An aspartate wedged between an arginine and a cysteine stands out on one helix of this target, a DUF3795 domain-containing protein. Nearby lie a tyrosine and several glutamates, and facing them is the binder, an antibody Fv. All structures and outcomes here are computed predictions, with no assay behind them.

Target: MSRISNNLVAPCGMNCGICQAYLRKENKCPGCFSGRKVNGEPIKCGRRLCKERKGDFCFECDKFPCDSIKRLDKRYREKYGMSEIENLEYIRDCGIEKFVKHEQKKWQSDKGTLCVQDKKYYK

Starting design: VH: EVQLVESGGGLVQPGGSLRLSCAASGFTEDSYPMHWVRQAPGKGLEWVARISFQSGRTRYADSVKGRFTISADTSKNTAYLQMNSLRAEDTAVYYCARIDPDNPATIGAFAYWGQGTLVTVSS VL: DIQMTQSPSSLSASVGDRVTITCRASQDIYLAGRNRLAWYQQKPGKAPKLLIYWADKLQSGVPSRFSGSGSGTDFTLTISSLQPEDFATYYCQQYYSNPLTFGQGTKVEIK

The predicted pose of the binder on its target:
């Protein structure tokens, strides 16, 4: 079981360590900061590639919370009960290392990692 | 026990400078942002500035931008507000404030306040 | 900047009265499923005390006679039965975006 780490937290506040695309065995997403390509093409994501962001996370943008992050957040809240904006606020105010420890306690146990989309444990 | 203690207030002439301190104690981690909020005599509350101890990043109200500088000494868990080019309208009680670190739902709301330090700007 | 407007500016009430205070934001402050609105009580010479967060959630240690309601732009603080210790000034605050802003305050006085 891979421990959730700083590098699995995307600029948009997504914890990639609990994402089905990262946890699955086939056609695995490497996360936003790994640099791995899918089928030889760069991973395309408007929030990862955003030129207006002045640091590692969307809360470092003068326009935060912008329409792009609000649309992503709404989808995840409504479909999966998880908020990227709340994650970003936590990281901004409490720091990335405290956030990662909180996420490890929330999503990881002896059963493995709980996937946010399908609610199954992955080892 | 969490405590915030302000110091450094006093009487100063217009155009003068003053440095405020806010010493925090009882926090289990020193990564939380420190905010300054002021209250002119007989008036309401005005947010002034914040600093992230984790990243050093700052934000300022437009009314003080360019004149005030917030800084921190993380080894002392202390924030400072350097106030330059002071004006009569800067006369206020200055509070430091923080979120509840044990309740992230309160991020942006201030569960902890100091008792305030009075700054008087008068000829 | 989001302007926060409270009403009334002051009111006089008796012990036991039901008191309501309103707060209007200049734009919708609903974000990530939560109304980003807090209420504070401030007594003379004292720092503000947090009463309500998320518009309707009671901060730990706050008496249950305090409640918050509303959504979007219009919010209400209610004191169901006013007590002697409740005579104070009350402020709303948005934390939707920077700069954080407060209402101008509502003073609750004894009649």
């Amino acid at each position: 079981m891979s421990r959730i780490s700083n590098n699995l937290v995307a600029p948009c506040g997504m914890n990639c360590g609990i994402c089905q695309a990262y946890l699955r065995k086939e056609n695995k997403c490497p996360g936003c900061f790994s640099g791995r390509k899918v089928n030889g093409e760069p991973i395309k994501c408007g929030r990862r590639l955003c030129k207006e962001r002045k640091g590692d996370f969307c809360f470092e943008c003068d326009k935060f919370p912008c329409d792009s992050i609000k649309r992503l957040d709404k989808r995840y809240r409504e479909k999966y009960g998880m908020s990227e904006i709340e994650n970003l606020e936590y990281i901004r105010d409490c720091g990335i290392e405290k956030f990662v420890k909180h996420e490890q306690k929330k999503w990881q146990s002896d059963k493995g990692t709980l996937c946010v989309q399908d609610k199954k444990y992955y080892k | 026990e969490v405590q915030l203690v302000e110091s450094g207030g006093g009487l100063v002439q217009p155009g003068g400078s003053l440095r405020l301190s806010c010493a925090a104690s009882g926090f289990t981690e020193d990564s939380y942002p420190m905010h300054w909020v002021r209250q002119a005599p007989g008036k309401g509350l005005e947010w002034v500035a914040r600093i992230s101890f984790q990243s050093g990043r700052t934000r300022y109200a437009d009314s003080v931008k360019g004149r005030f500088t917030i800084s921190a000494d993380t080894s002392k868990n202390t924030a400072y507000l350097q106030m330059n080019s002071l004006r009569a309208e800067d006369t206020a009680v200055y509070y430091c404030a923080r979120i509840d670190p044990d309740n992230p739902a309160t991020i942006g709301a201030f569960a902890y306040w100091g008792q305030g330090t009075l700054v008087t700007v008068s000829s | 900047d989001i302007q926060m407007t409270q009403s009334p500016s002051s009111l006089s009430a008796s012990v036991g009265d039901r008191v309501t205070i309103t707060c209007r934001a200049s734009q919708d402050i609903y974000l990530a499923g939560r109304n980003r609105l807090a209420w504070y009580q401030q007594k003379p010479g004292k720092a503000p005390k947090l009463l309500i967060y998320w518009a309707d959630k009671l901060q730990s240690g706050v008496p249950s006679r305090f409640s918050g309601s509303g959504s979007g732009t219009d919010f209400t603080l209610t004191i169901s039965s006013l007590q002697p210790e409740d005579f104070a000034t009350y402020y709303c605050q948005q934390y939707y975006s920077n700069p954080l802003t407060f209402g101008q305050g509502t003073k609750v006085e004894i009649k």

Numbering runs sequentially along each chain, rather than by an antibody scheme, making that aspartate D93. At the start, the heavy chain covers the target from E89 to K98 and reaches E60, while the light chain meets P65, K70, I85, E86 and E89. Each mutant is built on the best design so far, called the working design, and compared with it.

## Heavy-chain E29D + light-chain R36K

Heavy-chain E29 grazes target K98, and light-chain R36 forms a salt bridge with target E89. Predicted binding under these mutations is impaired, so the starting design stays.

The mutant cannot be placed reliably on the target, leaving its contacts unknown. Both mutations keep the charge but shorten the side chain, so reach may matter.

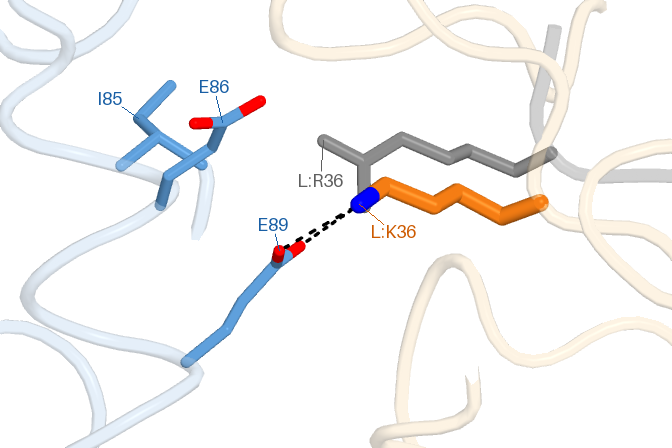
Light-chain R36K, with the old side chain in gray, the new one in orange, and target I85, E86 and E89 in blue. Dashes in these pictures mark polar contacts in a single prediction; a bond that most other predictions lack is treated as absent in the text.

## Heavy-chain P33L + R57N

Heavy-chain P33 rests against target D93, and R57 makes a salt bridge with target E60. Compared with the working design, the pair produces tighter predicted binding and is carried forward.

L33 contacts both R92 and D93 on the target, and the heavy-chain G108 backbone gains a hydrogen bond to D93. N57 only brushes E60. A better fit around D93 may outweigh the lost salt bridge, though neither mutation is tested alone.

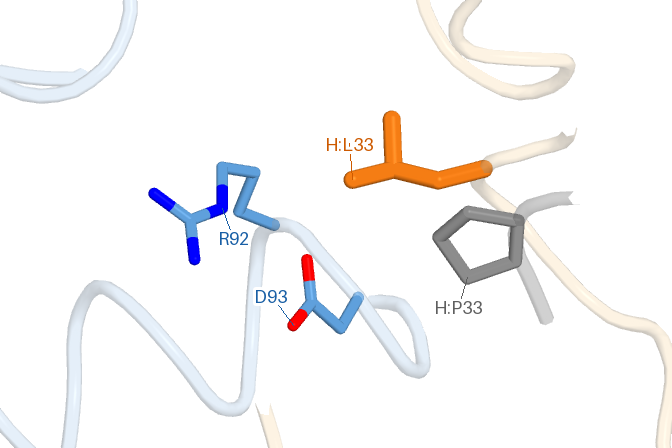
Heavy-chain P33L beside target R92 and D93.

## Heavy-chain L33A + A105P

Heavy-chain L33 lies against target R92 and D93, while A105 has no lasting contact. Swapping in these residues is expected to make a stronger binder, and both are kept.

A33 only skims those target residues, and P105 finds no steady partner. Elsewhere, heavy-chain Q54 gains a hydrogen bond to the target's I96 backbone and N57 settles against E60, while I107 and G108 let go of D93. The smaller alanine and stiffer proline may reseat the loops.

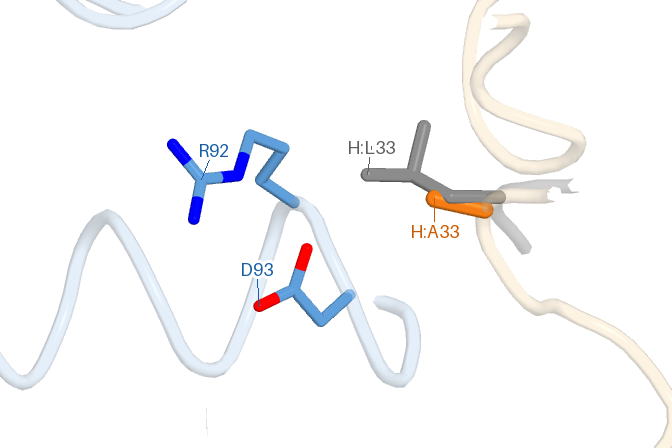
Heavy-chain L33A next to target R92 and D93.

## Heavy-chain E29D + S55T

Heavy-chain E29 now leans on target K98, and S55 hydrogen-bonds to target E60. Modelled binding is impaired, and both mutations are dropped.

D29 loses touch with K98, while T55 trades the hydrogen bond for contact with target F59. E29D has again appeared in a losing pair, suggesting that aspartate is too short here.

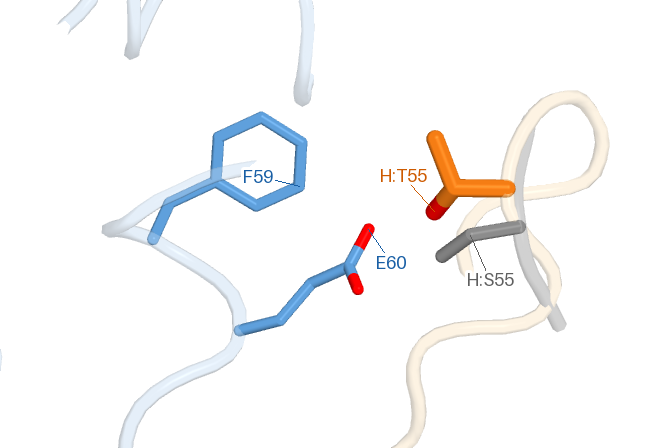
Heavy-chain S55T with target F59 and E60.

## Heavy-chain S52Q + P101T

Heavy-chain S52 hardly reaches target R92, and the P101 backbone hydrogen-bonds to target K98. These mutations produce tighter computed binding, and the mutant becomes the working design.

Q52 lies along target D93 and hydrogen-bonds to the C94 backbone. T101 keeps the K98 bond and adds contact with C94. Heavy-chain A33 also gains a backbone-to-backbone hydrogen bond with D93. Some contact near target E60 and C61 is lost, but the closer hold on D93 and C94 probably more than compensates.

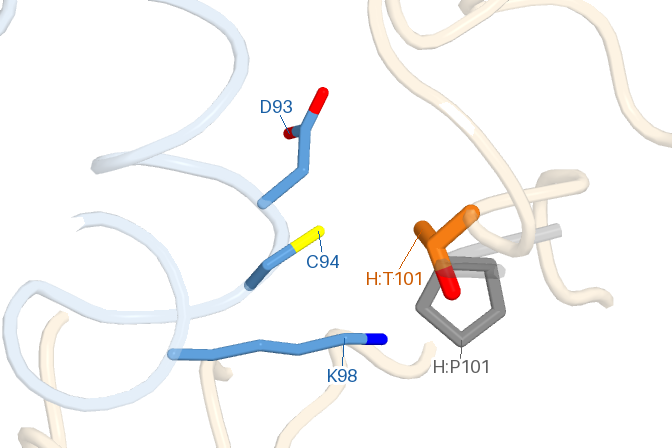
Heavy-chain P101T among target D93, C94 and K98.

## Heavy-chain T101Y + light-chain R36Y

Heavy-chain T101 touches target C94 and bonds to K98 through its backbone, while light-chain R36 pairs with target E89. The tyrosines are predicted to leave a far weaker binder, and neither is kept.

Y101 retains those contacts and adds a hydrogen bond to the target's D93 backbone. Y36 hydrogen-bonds to E89, whose salt bridge passes to light-chain R34. However, heavy-chain P104, P105 and T106 lose contact with target H102, E86 and Y90, respectively. The bulky rings may displace this loop, CDR-H3.

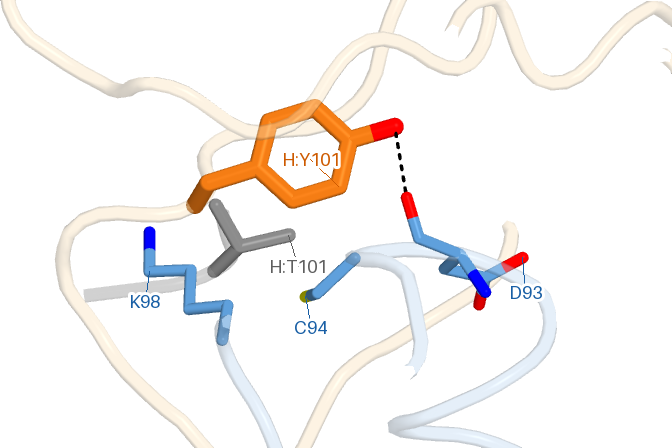
Heavy-chain T101Y with target D93, C94 and K98.

## Heavy-chain F53L + A109V

Neither heavy-chain F53 nor A109 touches the target consistently. Predicted binding is roughly preserved, and the working design is unchanged.

The new side chains also stay off the target. Heavy-chain I107 gains contact with target E89 and D93 as P104 and P105 lose theirs, shifts that may cancel out.

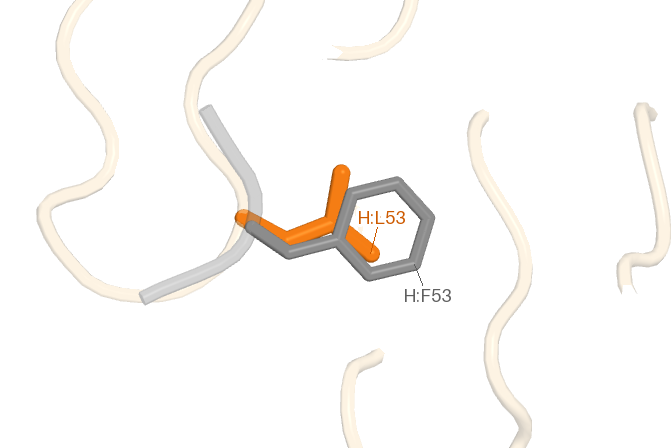
Heavy-chain F53L, with no target residue near enough to draw.

## Heavy-chain Y32Q + T106G

Heavy-chain Y32 just brushes target D93, while T106 sits against target Y90 and hydrogen-bonds to D93. Together, the mutations produce looser predicted binding and are set aside.

Q32 gains contact along target D93, C94 and G95, but G106 merely grazes E89, and heavy-chain P104 leaves Y90 and H102. Glycine removes the threonine hydroxyl and adds flexibility, which may cost more than Q32 brings.

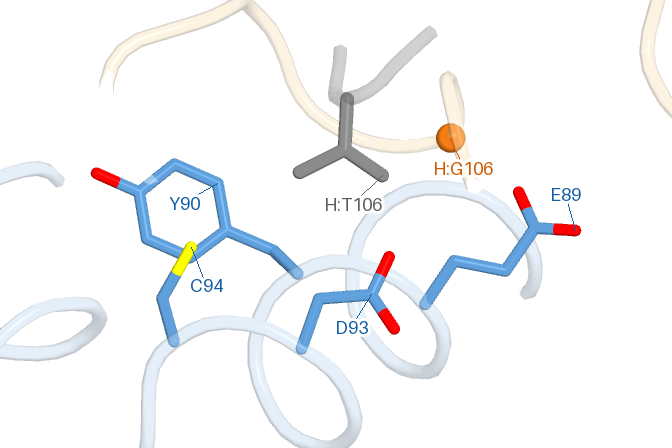
Heavy-chain T106G near target E89, Y90, D93 and C94.

## Light-chain G33W + Y96W

Light-chain G33 scarcely meets target R77, while Y96 rests on target P65 and hydrogen-bonds to K70. Swapping in the tryptophans is expected to weaken the binder, so the working design stands.

W33 spreads across target R77, G81, M82, S83 and E86. W96 keeps P65 but loses the K70 bond. That loss, or the cost of covering charged residues with a large ring, may outweigh the added contact.

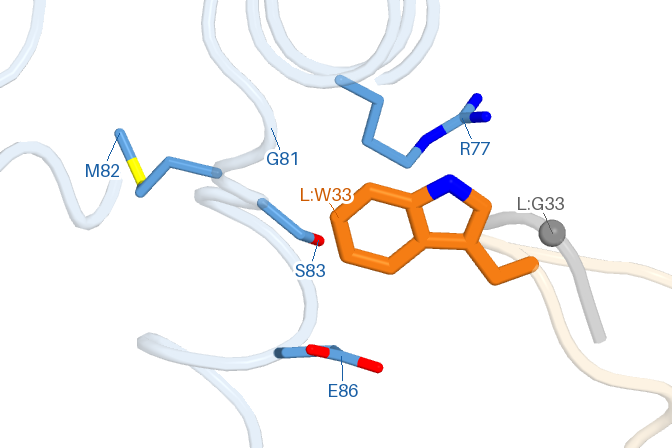
Light-chain G33W with target R77, G81, M82, S83 and E86.

## Heavy-chain S31I + A33P

Heavy-chain S31 hydrogen-bonds to the target's C94 backbone, and A33 both touches D93 and bonds to it backbone-to-backbone. Computed binding is impaired, and the pair is discarded.

I31 has no stable contact, and P33 touches D93 without the hydrogen bond. Isoleucine lacks a hydroxyl and proline lacks a backbone NH, so either could be responsible. The salt bridge from heavy-chain R59 to target D62 also disappears.

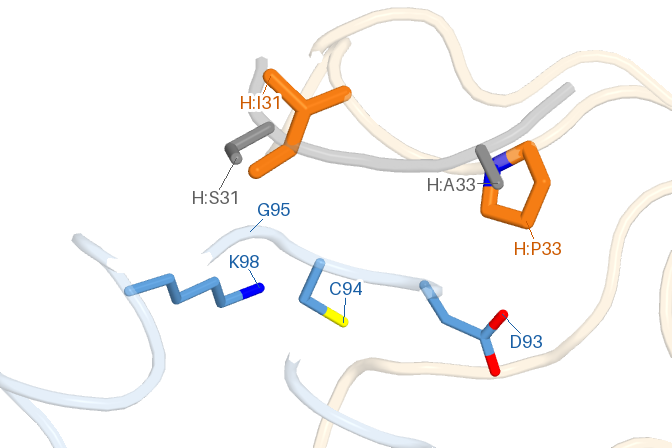
Heavy-chain S31I + A33P beside target D93, C94, G95 and K98.

## Heavy-chain S31I + T106G

Heavy-chain S31 bonds to the target's C94 backbone, and T106 engages target Y90 and D93. Against the working design, this combination produces looser modelled binding and is not kept.

Neither replacement makes a hydrogen bond, and heavy-chain A33 loses its backbone bond to D93. Heavy-chain Y32 and P105 gain contacts, but these apparently cannot replace the polar network.

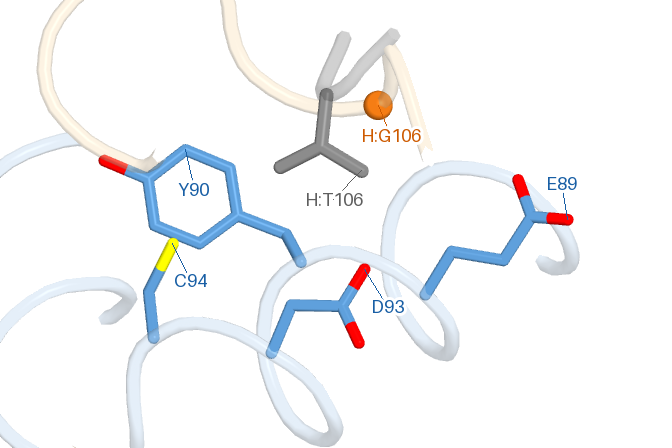
Heavy-chain T106G alongside target E89, Y90, D93 and C94.

## Heavy-chain R59G + I99L

Heavy-chain R59 bonds to the target's E60 backbone and forms a salt bridge with D62, while I99 touches D93. The swap is predicted to leave about as good a binder, and the working design stays.

L99 keeps the D93 contact, while G59 loses the arginine's interactions. These may be worth little, or their loss may be offset as heavy-chain R50 moves away from the like-charged target R92.

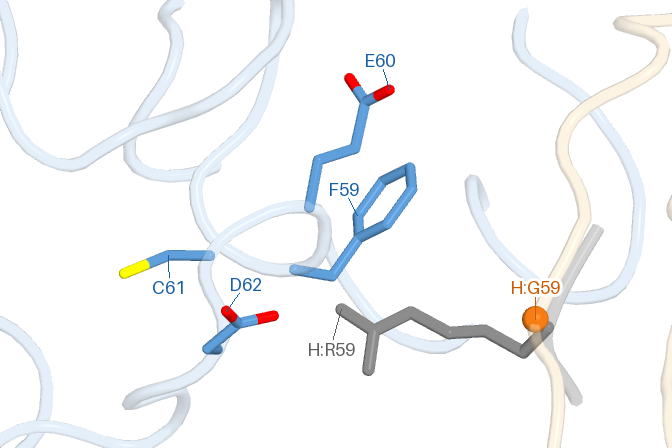
Heavy-chain R59G with target F59, E60, C61 and D62.

## Heavy-chain S31A + Q52L

Heavy-chain S31 and Q52 both hydrogen-bond to the target's C94 backbone, and Q52 also touches D93. Predicted binding is impaired, so neither mutation is retained.

A31 falls out of contact, L52 turns to target F59 and R92, and heavy-chain A33 loses its D93 backbone bond. Neither new side chain can hydrogen-bond, which likely explains the decline.

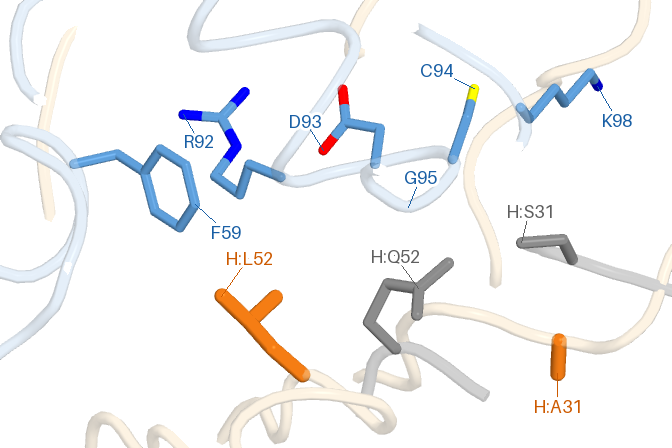
Heavy-chain S31A + Q52L around target F59, R92, D93, C94, G95 and K98.

## Heavy-chain Q52S + P105S

Heavy-chain Q52 engages target D93 and C94, and P105 now rests against target E86. The serines produce far looser predicted binding and are rejected.

S52 bonds to the target's R92 backbone instead, and S105 has no lasting contact. Heavy-chain D102 gains a salt bridge with target K98 and I107 moves onto Y90 and C94, but T106 loses both Y90 and D93. Shorter reach and a more flexible CDR-H3 may both contribute.

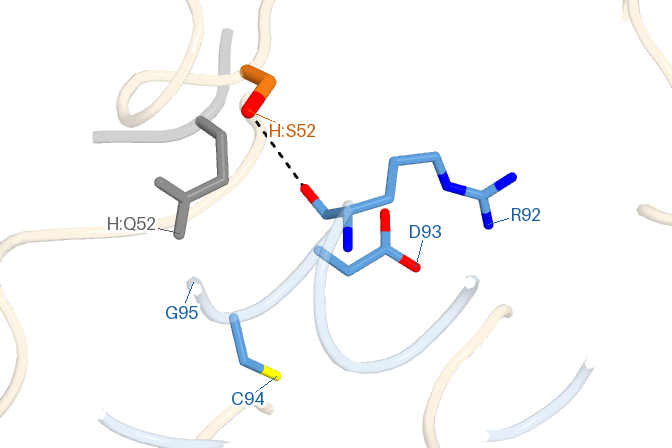
Heavy-chain Q52S beside target R92, D93, C94 and G95.

## What the target wants

The best design carries heavy-chain P33A + S52Q + R57N + P101T + A105P. It is predicted to bind far better than the start, with moderate confidence in the modelled interface.

Final design: VH: EVQLVESGGGLVQPGGSLRLSCAASGFTEDSYAMHWVRQAPGKGLEWVARIQFQSGNTRYADSVKGRFTISADTSKNTAYLQMNSLRAEDTAVYYCARIDTDNPPTIGAFAYWGQGTLVTVSS VL: DIQMTQSPSSLSASVGDRVTITCRASQDIYLAGRNRLAWYQQKPGKAPKLLIYWADKLQSGVPSRFSGSGSGTDFTLTISSLQPEDFATYYCQQYYSNPLTFGQGTKVEIK

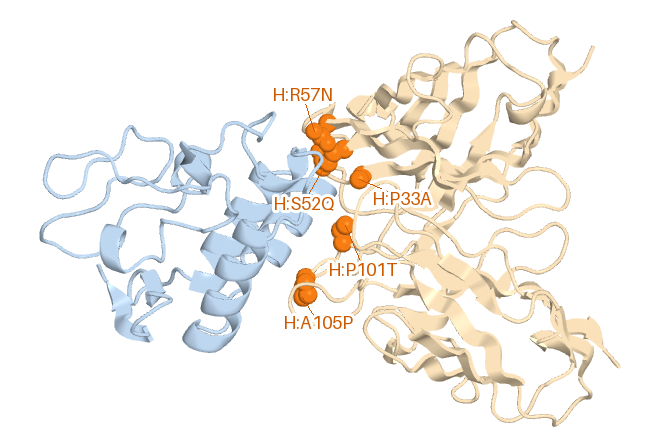
The final complex, with the target in pale blue, the binder in pale orange, and side chains that differ from the start as orange spheres.

The predictions favor hydrogen bonds around target D93 and C94. On the heavy chain, that means hydroxyls at S31 and T106, a long polar side chain at Q52, and a small residue with a free backbone NH at position 33. They also favor a compact T101 and the prolines at 104 and 105, which lie against target Y90, H102 and E86. Around this core, the favored design pairs heavy-chain E29 with target K98, and light-chain R34, R36 and Y96 with target E86, E89 and K70. Heavy-chain positions 53, 59, 99 and 109 appear more tolerant.

Because the mutations come in pairs, these preferences remain inferences. Still, the predictions argue against shortening the charged side chains at heavy-chain 29 and light-chain 36, removing the hydrogen-bonding groups around D93 and C94, loosening CDR-H3, or adding large aromatic rings simply to cover more surface.